Side-chain substitutions in a minibinder against a STAS domain

The binder covers a mostly helical surface on a STAS domain-containing protein from Nitrobacteraceae. Leucines and other nonpolar side chains surround a threonine and a glutamine, and charged residues line the rim. The 64-residue minibinder lays its second and third helices across this patch.

Target sequence: MTDAIPTTEPDDAGDMPRAPYALPQMLDLTQAAQLREEMIRIAADSSIVLDASGVGRMSTPCAQILLAAARSAQAANKPFRITQASELFRAAIIDLGLQHELDKWME

Starting binder sequence: GKEELKAIALKSLERYKADPEYTPVEVRMIRNRVNKVLNDPDATEADLEEAVMENIVFREVLHL

Folding the sequences together gives this model.
């Protein structure tokens, strides 16, 4: 078993960095369709990196979309990251019972 | 009214719990949301409407 091939990781070498996608302040039920479309669009040509610093509200549909996007990226061996999570974002994840599911993708 | 909205939210939760398409994590998320609004003594009718609508939208946006 050859697990010692420490070559350049392709993600950093092959792709231009993307600016984090800024999550809106209101991730309420009205934003679910747009969030879903954005996750699909970004994942089609890059890794998903989200800026959660401005998030003040989280709804179950939007939380599900984020979880599904993270799991899809994991299945494809692609990075998924939630950066700069606000206090309110973190509290919402805890309230919805998602802390253990999303912690590994939160910085 | 409020009682009707509470009944709708609980019925929706039972539907998710019975449906094998939904994982335990997804059911937990819905349960936690429903319980929070039902246990909030200050919840308004609008708060209950929002929770009901979230359950509907959740079903529509499943499974990326």
């Amino acid at each position: 078993m050859t697990d010692a091939i420490p070559t350049t990781e392709p993600d950093d070498a092959g792709d231009m960095p993307r600016a984090p996608y800024a999550l809106p302040q209101m991730l309420d039920l009205t934003q679910a369709a747009q969030l879903r479309e954005e996750m699909i669009r970004i994942a089609a040509d890059s890794s998903i990196v989200l800026d959660a610093s401005g998030v003040g509200r989280m709804s179950t549909p939007c939380a599900q979309i984020l979880l599904a996007a993270a799991r899809s990226a994991q299945a494809a061996n692609k990075p998924f990251r939630i950066t700069q999570a606000s206090e309110l974002f973190r509290a919402a994840i805890i309230d919805l019972g998602l802390q253990h599911e999303l912690d590994k993708w939160m910085e | 009214g409020k009682e009707e909205l509470k009944a709708i939210a609980l019925k929706s939760l039972e539907r998710y719990k019975a449906d094998p398409e939904y994982t335990p994590v997804e059911v937990r998320m819905i349960r936690n949301r429903v319980n929070k609004v039902l246990n909030d003594p200050d919840a308004t009718e609008a708060d209950l409407e929002e929770a009901v609508m979230e359950n509907i939208v959740f079903r529509e946006v499943l499974h990326l």

All structures and binding outcomes here are computed predictions, with no affinity measurements behind them. Each candidate is compared with the parent sequence, the best design so far. Substitutions always refer to the binder.

What does E50Q do in helix 3?

Result: E50Q is predicted to destabilize the complex greatly. Binder E50 forms a salt bridge with target R57, whereas glutamine only grazes target L29, and binder R33, E54 and V57 lose some packing. The two side chains are similar in size, which points to the missing charge as the cause.

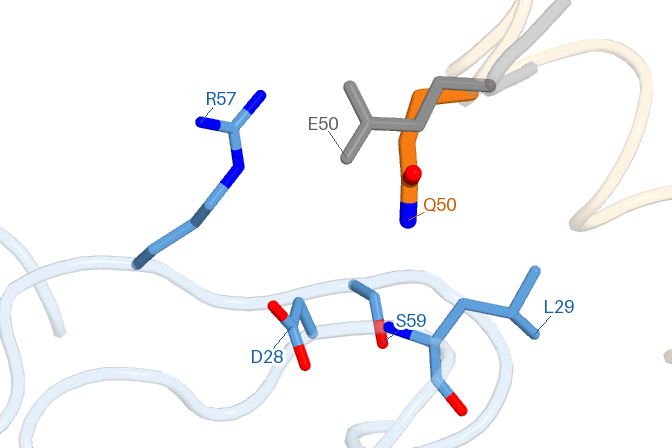
E50Q near target D28, L29, R57 and S59, with the old side chain in gray, the new one in orange and target residues in blue. The close-ups each come from a single predicted structure, whose polar contacts are dashed; the text counts only contacts that most of the models share.

How does M29I/M53E fare?

Result: The pair is predicted to be strongly deleterious. Binder M29, in helix 2, nestles among target T60, A63, Q64, L96 and L98, while binder M53, in helix 3, just brushes target L29. The candidate cannot be placed reliably on the target, and this comparison does not separate the two substitutions.

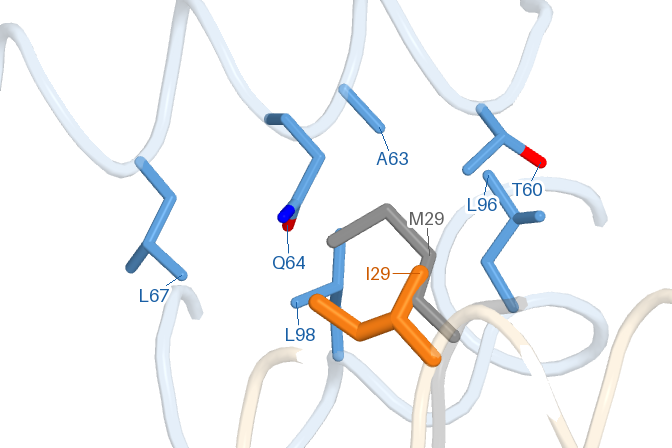
M29I with target T60, A63, Q64, L67, L96 and L98.

What happens with E50Y/L64I?

Result: This candidate is predicted to destabilize the complex. Tyrosine trades the salt bridge to target R57 for packing against target L29. At the binder's last position, isoleucine rests against target R36, which leucine hardly reaches, and binder E54 gains packing on target T60. The added contact apparently falls short of replacing the charge pair.

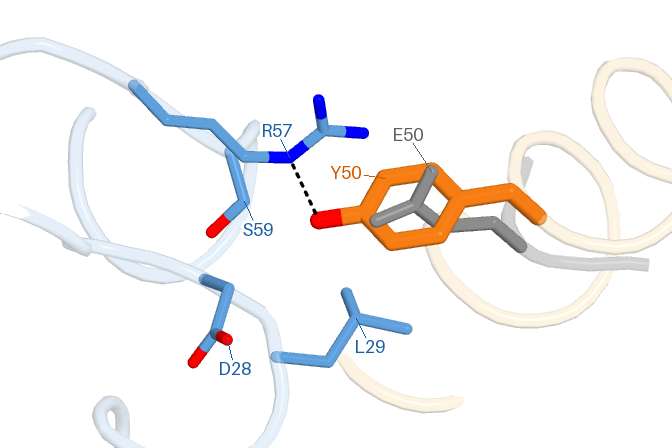
E50Y with target D28, L29, R57 and S59.

What is the effect of M29R/F58I?

Result: A large destabilization is predicted, with no dependable binding arrangement. In the parent sequence, F58 of helix 3 lies against target T60, P61 and Q64, adjoining the site of binder M29. Arginine would bring charge into a largely nonpolar spot and isoleucine would remove a broad ring, so either could contribute.

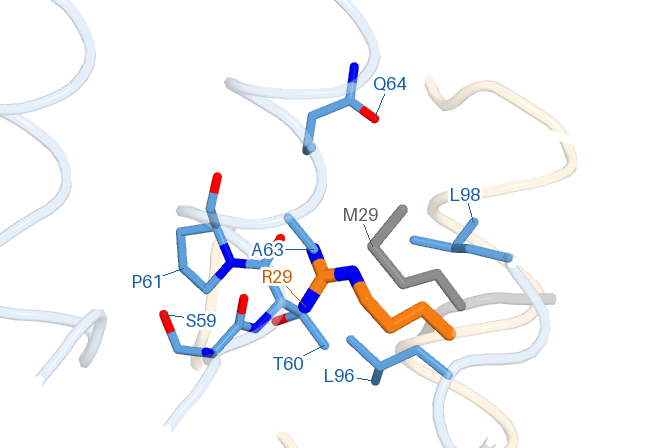
M29R laid onto the parent's pose, with target T60, A63, Q64, L96 and L98.

What does M29I do alone?

Result: It is predicted to be strongly deleterious. Methionine's packing from target T60 across to L98 gives way to an uncertain placement, so M29I is damaging even without M53E. Hydrophobicity seems insufficient here: isoleucine branches near the backbone and probably cannot match the reach of a slender, flexible methionine.

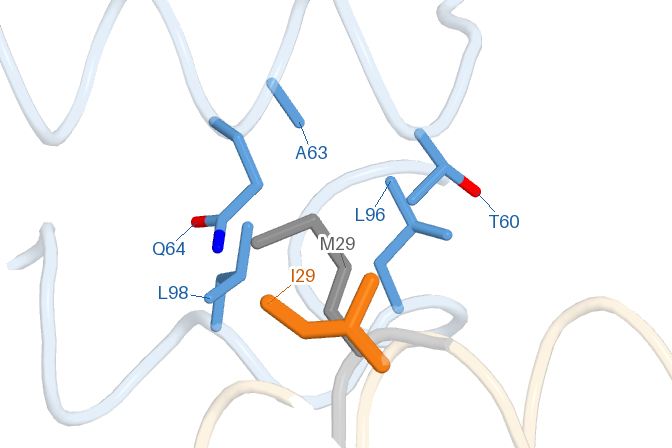
M29I among target T60, A63, Q64, L96 and L98.

How does helix 2 respond to R33L/K36N?

Result: Together these are predicted to destabilize the complex severely. Binder R33 leans on target T60, though close to the like charge of target R57, and binder K36 pairs with target D95. No trustworthy pose emerges for the candidate. Losing those contacts may outweigh any relief from repulsion.

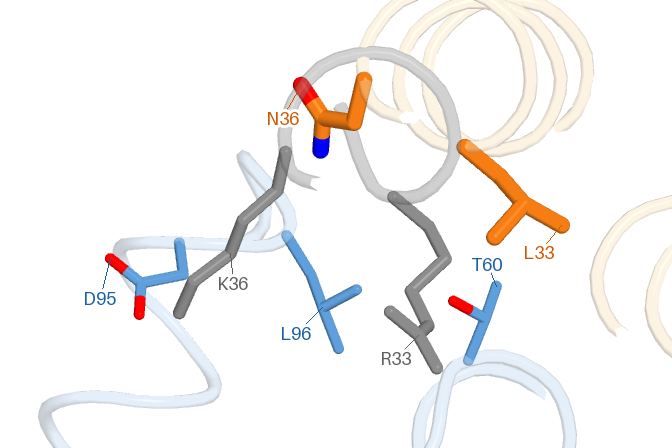
R33L/K36N with target T60, D95 and L96.

What about N35R/V37I, in the same helix?

Result: The combination is predicted to be highly deleterious. Neither position holds a steady contact with the target before or after, so the contacts do not explain the outcome. An effect on the binder's own fold is possible.

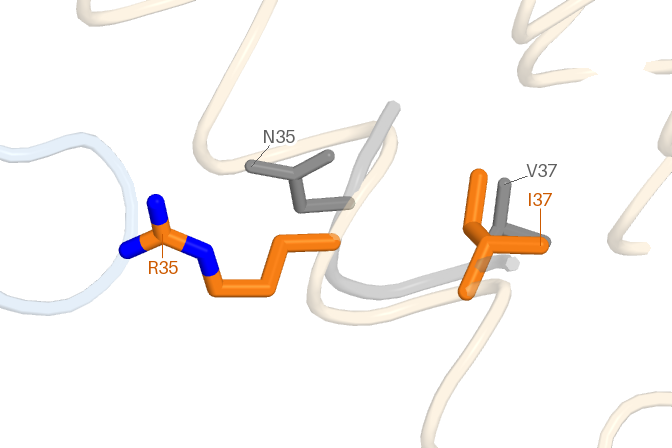
N35R/V37I, with no target residue close enough to draw.

What follows from R33T?

Result: R33T is predicted to destabilize the complex greatly. Threonine removes the charge near target R57 and hydrogen-bonds to target T60, but arginine's packing there is gone, and binder E54 loses its bond to the T60 backbone. The long side chain may support the local geometry in a way a new hydrogen bond cannot.

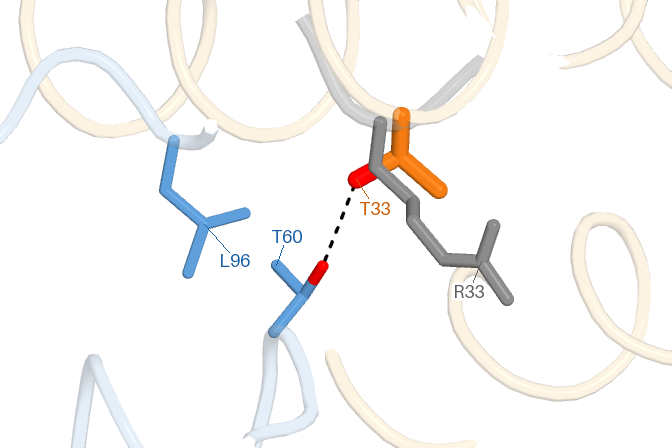
R33T with target T60 and L96.

What does R15E do in helix 1?

Result: R15E is predicted to stabilize the complex, and it joins the parent sequence. Neither side chain makes lasting contact with the target. Reversing the charge might alter the binder's internal or long-range electrostatics, but the contacts offer no explanation.

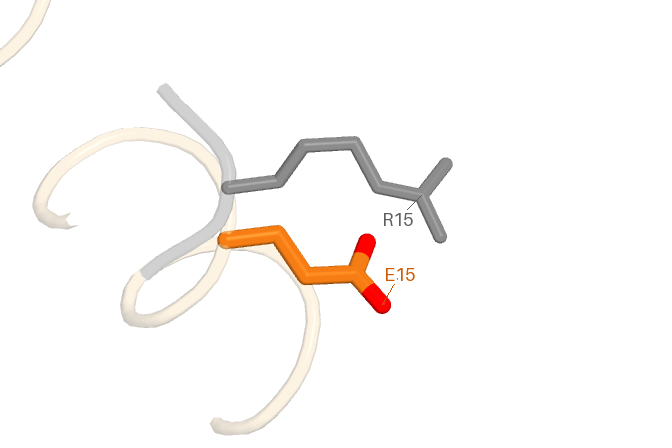
R15E, with no target residue near enough to show.

How does V61L fare at the end of helix 3?

Result: The substitution is predicted to be strongly deleterious. Valine packs against target I65, whereas leucine meets target A32 instead, and binder L64 loses a backbone hydrogen bond to target R36. The longer side chain plausibly displaces the binder's tail.

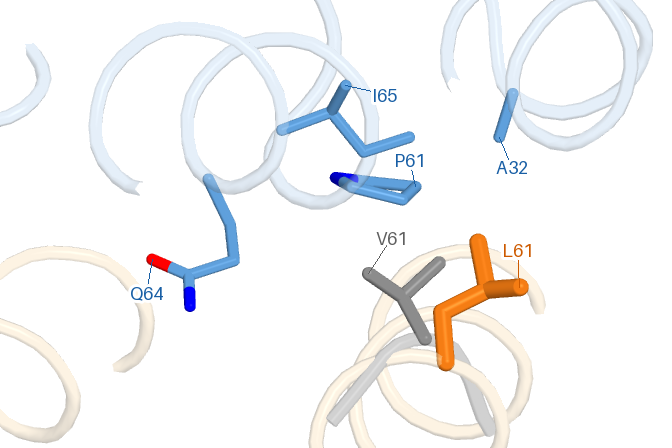
V61L with target A32, P61, Q64 and I65.

What happens with R28G/N32Y in helix 2?

Result: Severe destabilization is predicted, and the binder's position becomes uncertain. Binder R28 forms a salt bridge with target E101 and bonds to the backbone of target G97. Binder N32 bonds to the backbone of target D95 and touches target L96. Glycine removes a side chain and can loosen a helix, while tyrosine may be too bulky, but their effects are not separated.

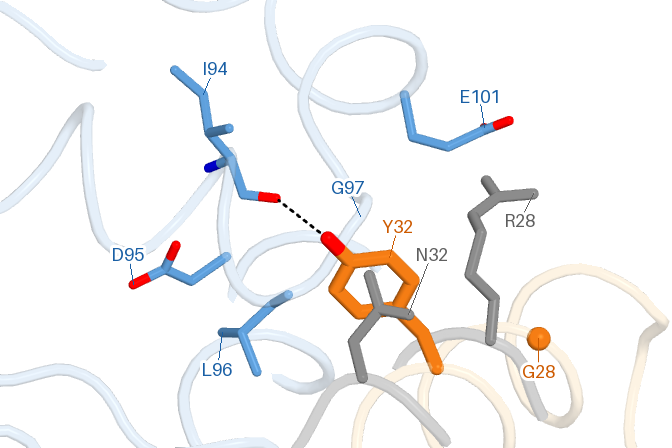
R28G/N32Y with target I94, D95, L96, G97 and E101.

What is the effect of E50K?

Result: E50K is predicted to be highly deleterious, leaving no reliable pose. Lysine would set a positive charge where glutamate pairs with target R57. Along with the glutamine and tyrosine candidates, this suggests that the site prefers an acidic partner.

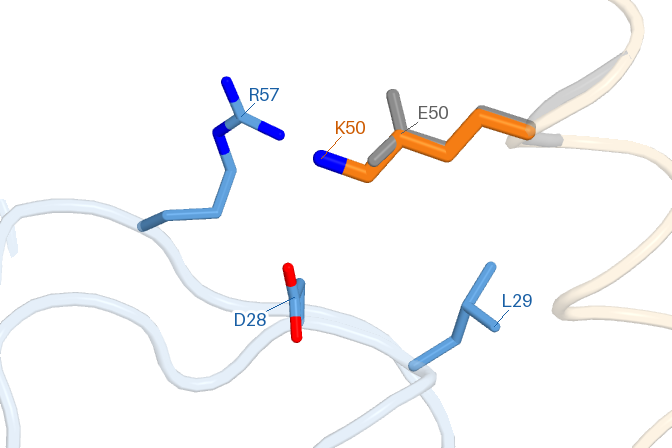
E50K laid onto the parent's pose, with target D28, L29 and R57.

How does helix 3 respond to E54M/V61I?

Result: The pair is predicted to destabilize the complex greatly. Binder E54 fits against target L29, S59 and P61 and hydrogen-bonds to the T60 backbone, while binder V61 contacts target I65. The new contacts cannot be assigned with confidence. Methionine would be a poor replacement in that hydrogen bond, although the larger isoleucine may also matter.

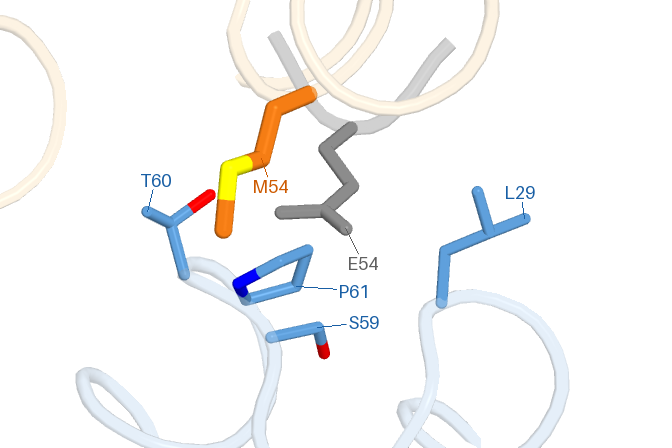
E54M laid onto the parent's pose, with target L29, S59, T60 and P61.

What about M29Y/E50V?

Result: This candidate is predicted to be strongly deleterious and has no well-defined placement. A rigid ring replaces the methionine lying against target T60, Q64, L96 and L98, and valine cannot form the salt bridge to target R57. Both positions are sensitive in single substitutions, so either change could be responsible.

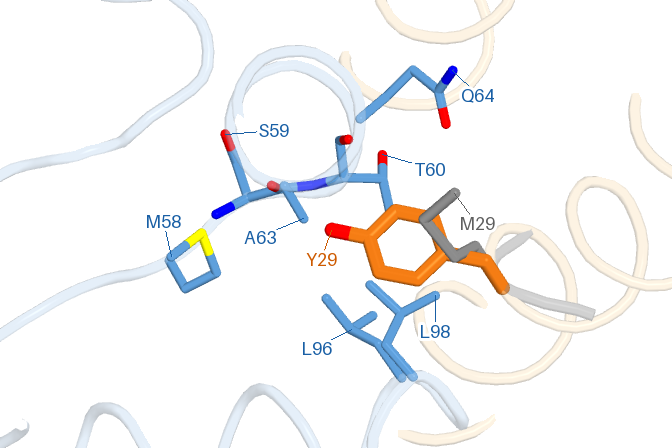
M29Y laid onto the parent's pose, with target T60, A63, Q64, L96 and L98.

What follows from F58I/L64T?

Result: These substitutions are predicted to be deleterious. Isoleucine still meets target T60, P61 and Q64, but threonine gives up leucine's packing and backbone bond with target R36. Binder V61 shifts from target I65 to A32 and A33, and binder V25 gains target L67. Target T60 loses its packing with binder R33 and its backbone bond to binder E54. The interface seems to settle differently, for reasons that could lie with either substitution.

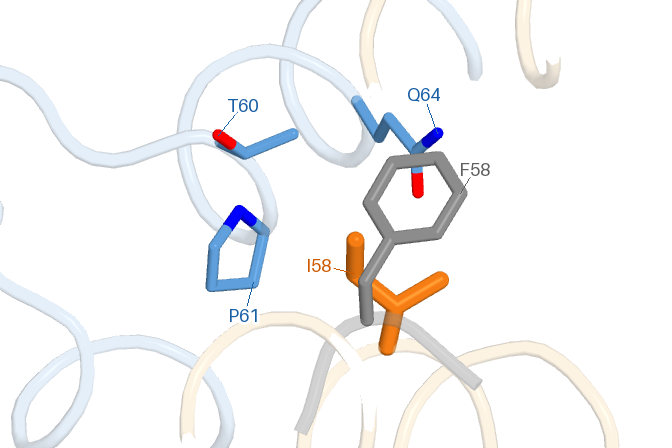
F58I with target T60, P61 and Q64.

What does S12G/Y16A do in helix 1?

Result: The pair is predicted to be beneficial, and both substitutions are carried forward. Neither position steadily touches the target before or after. Elsewhere, binder F58 loses packing with target P61, as does binder L62 with target Q64, so the contacts do not account for the gain.

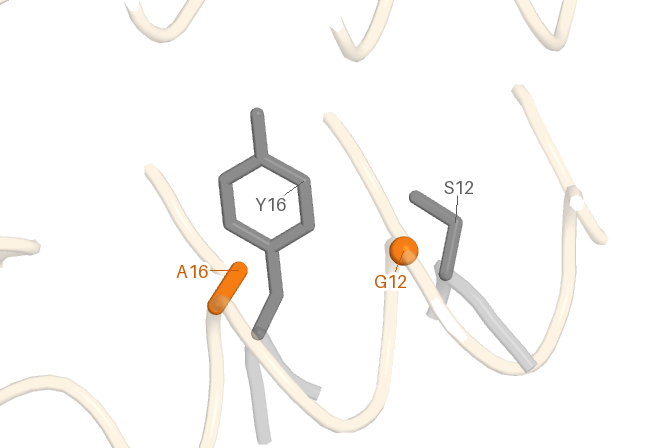
S12G/Y16A, with no target residue within drawing range.

How does E26Q/V52I fare?

Result: It is predicted to stabilize the complex and becomes the parent sequence. In helix 2, glutamine keeps glutamate's hydrogen bond to target Q64, though not its packing, while position 52 in helix 3 stays without steady target contact. The backbones of binder V61 and L62 now bond to target Q64, and V61 also packs against it, while binder M29 loses touch with target T60 and L96. Fuller hydrogen bonding around Q64 may explain the benefit, but neither substitution is tested alone.

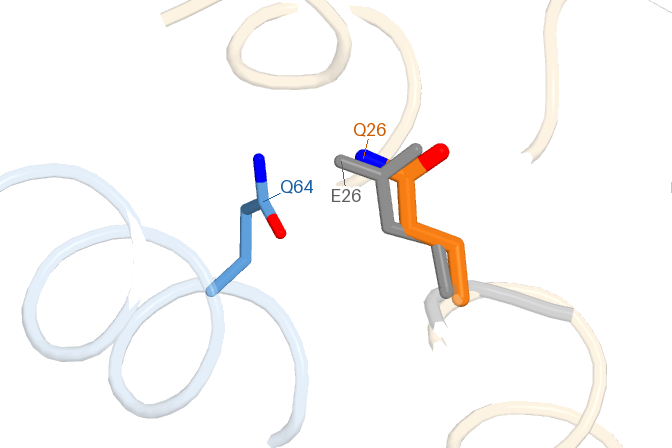
E26Q with target Q64.

What happens with L62I in the binder's tail?

Result: L62I is predicted to be neutral, and the parent sequence stays as it is. Leucine's backbone bonds to target Q64, which isoleucine only skims. Hydrogen bonds from binder Q26 to target Q64 and from binder E54 to target T60 also disappear. The contacts leave unexplained why these losses cost so little.

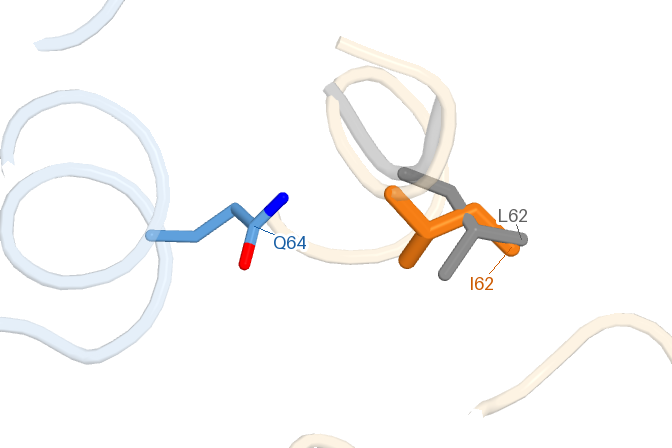
L62I with target Q64.

The best design overall carries S12G/R15E/Y16A/E26Q/V52I. It has a confidently modelled interface and is predicted to form a much more stable complex than the starting binder.

Final binder sequence: GKEELKAIALKGLEEAKADPEYTPVQVRMIRNRVNKVLNDPDATEADLEEAIMENIVFREVLHL

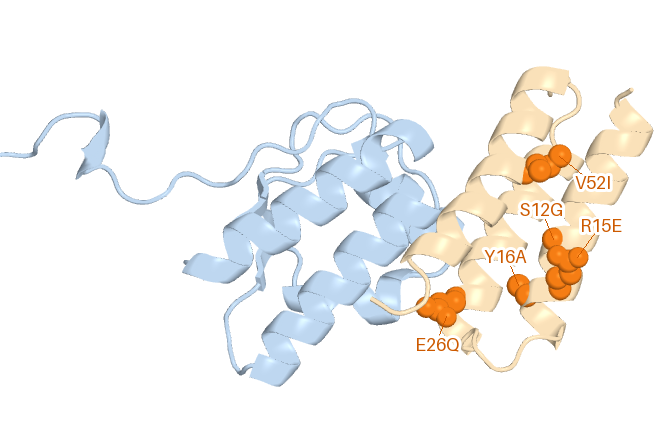
The whole final complex, with the target in pale blue, the binder in pale orange and side chains that differ from the start as orange spheres.

What does this target want from a binder? At the center, the predictions favor nonpolar side chains of particular shapes: a flexible methionine at binder position 29, against target A63, Q64 and L98, and a compact valine at 61, against target P61 and I65. Phenylalanine at 58 and leucine at 64 also appear preferred, though they are changed only in pairs. In the best design, target Q64 takes hydrogen bonds from binder Q26 and from the backbone near the binder's tail.

Around that center, the predictions favor glutamate at binder position 50, facing target R57, and a long arginine at 33, over target T60. Paired substitutions give more tentative support to binder E54 at the backbone of target T60, and to binder R28, N32 and K36 along target D95 to E101. They argue against removing or reversing the charge at 50, isoleucine at 29 (and probably charged or aromatic residues there), threonine at 33 and leucine at 61. Positions outside the interface also deserve care, since substitutions there move predicted binding in both directions.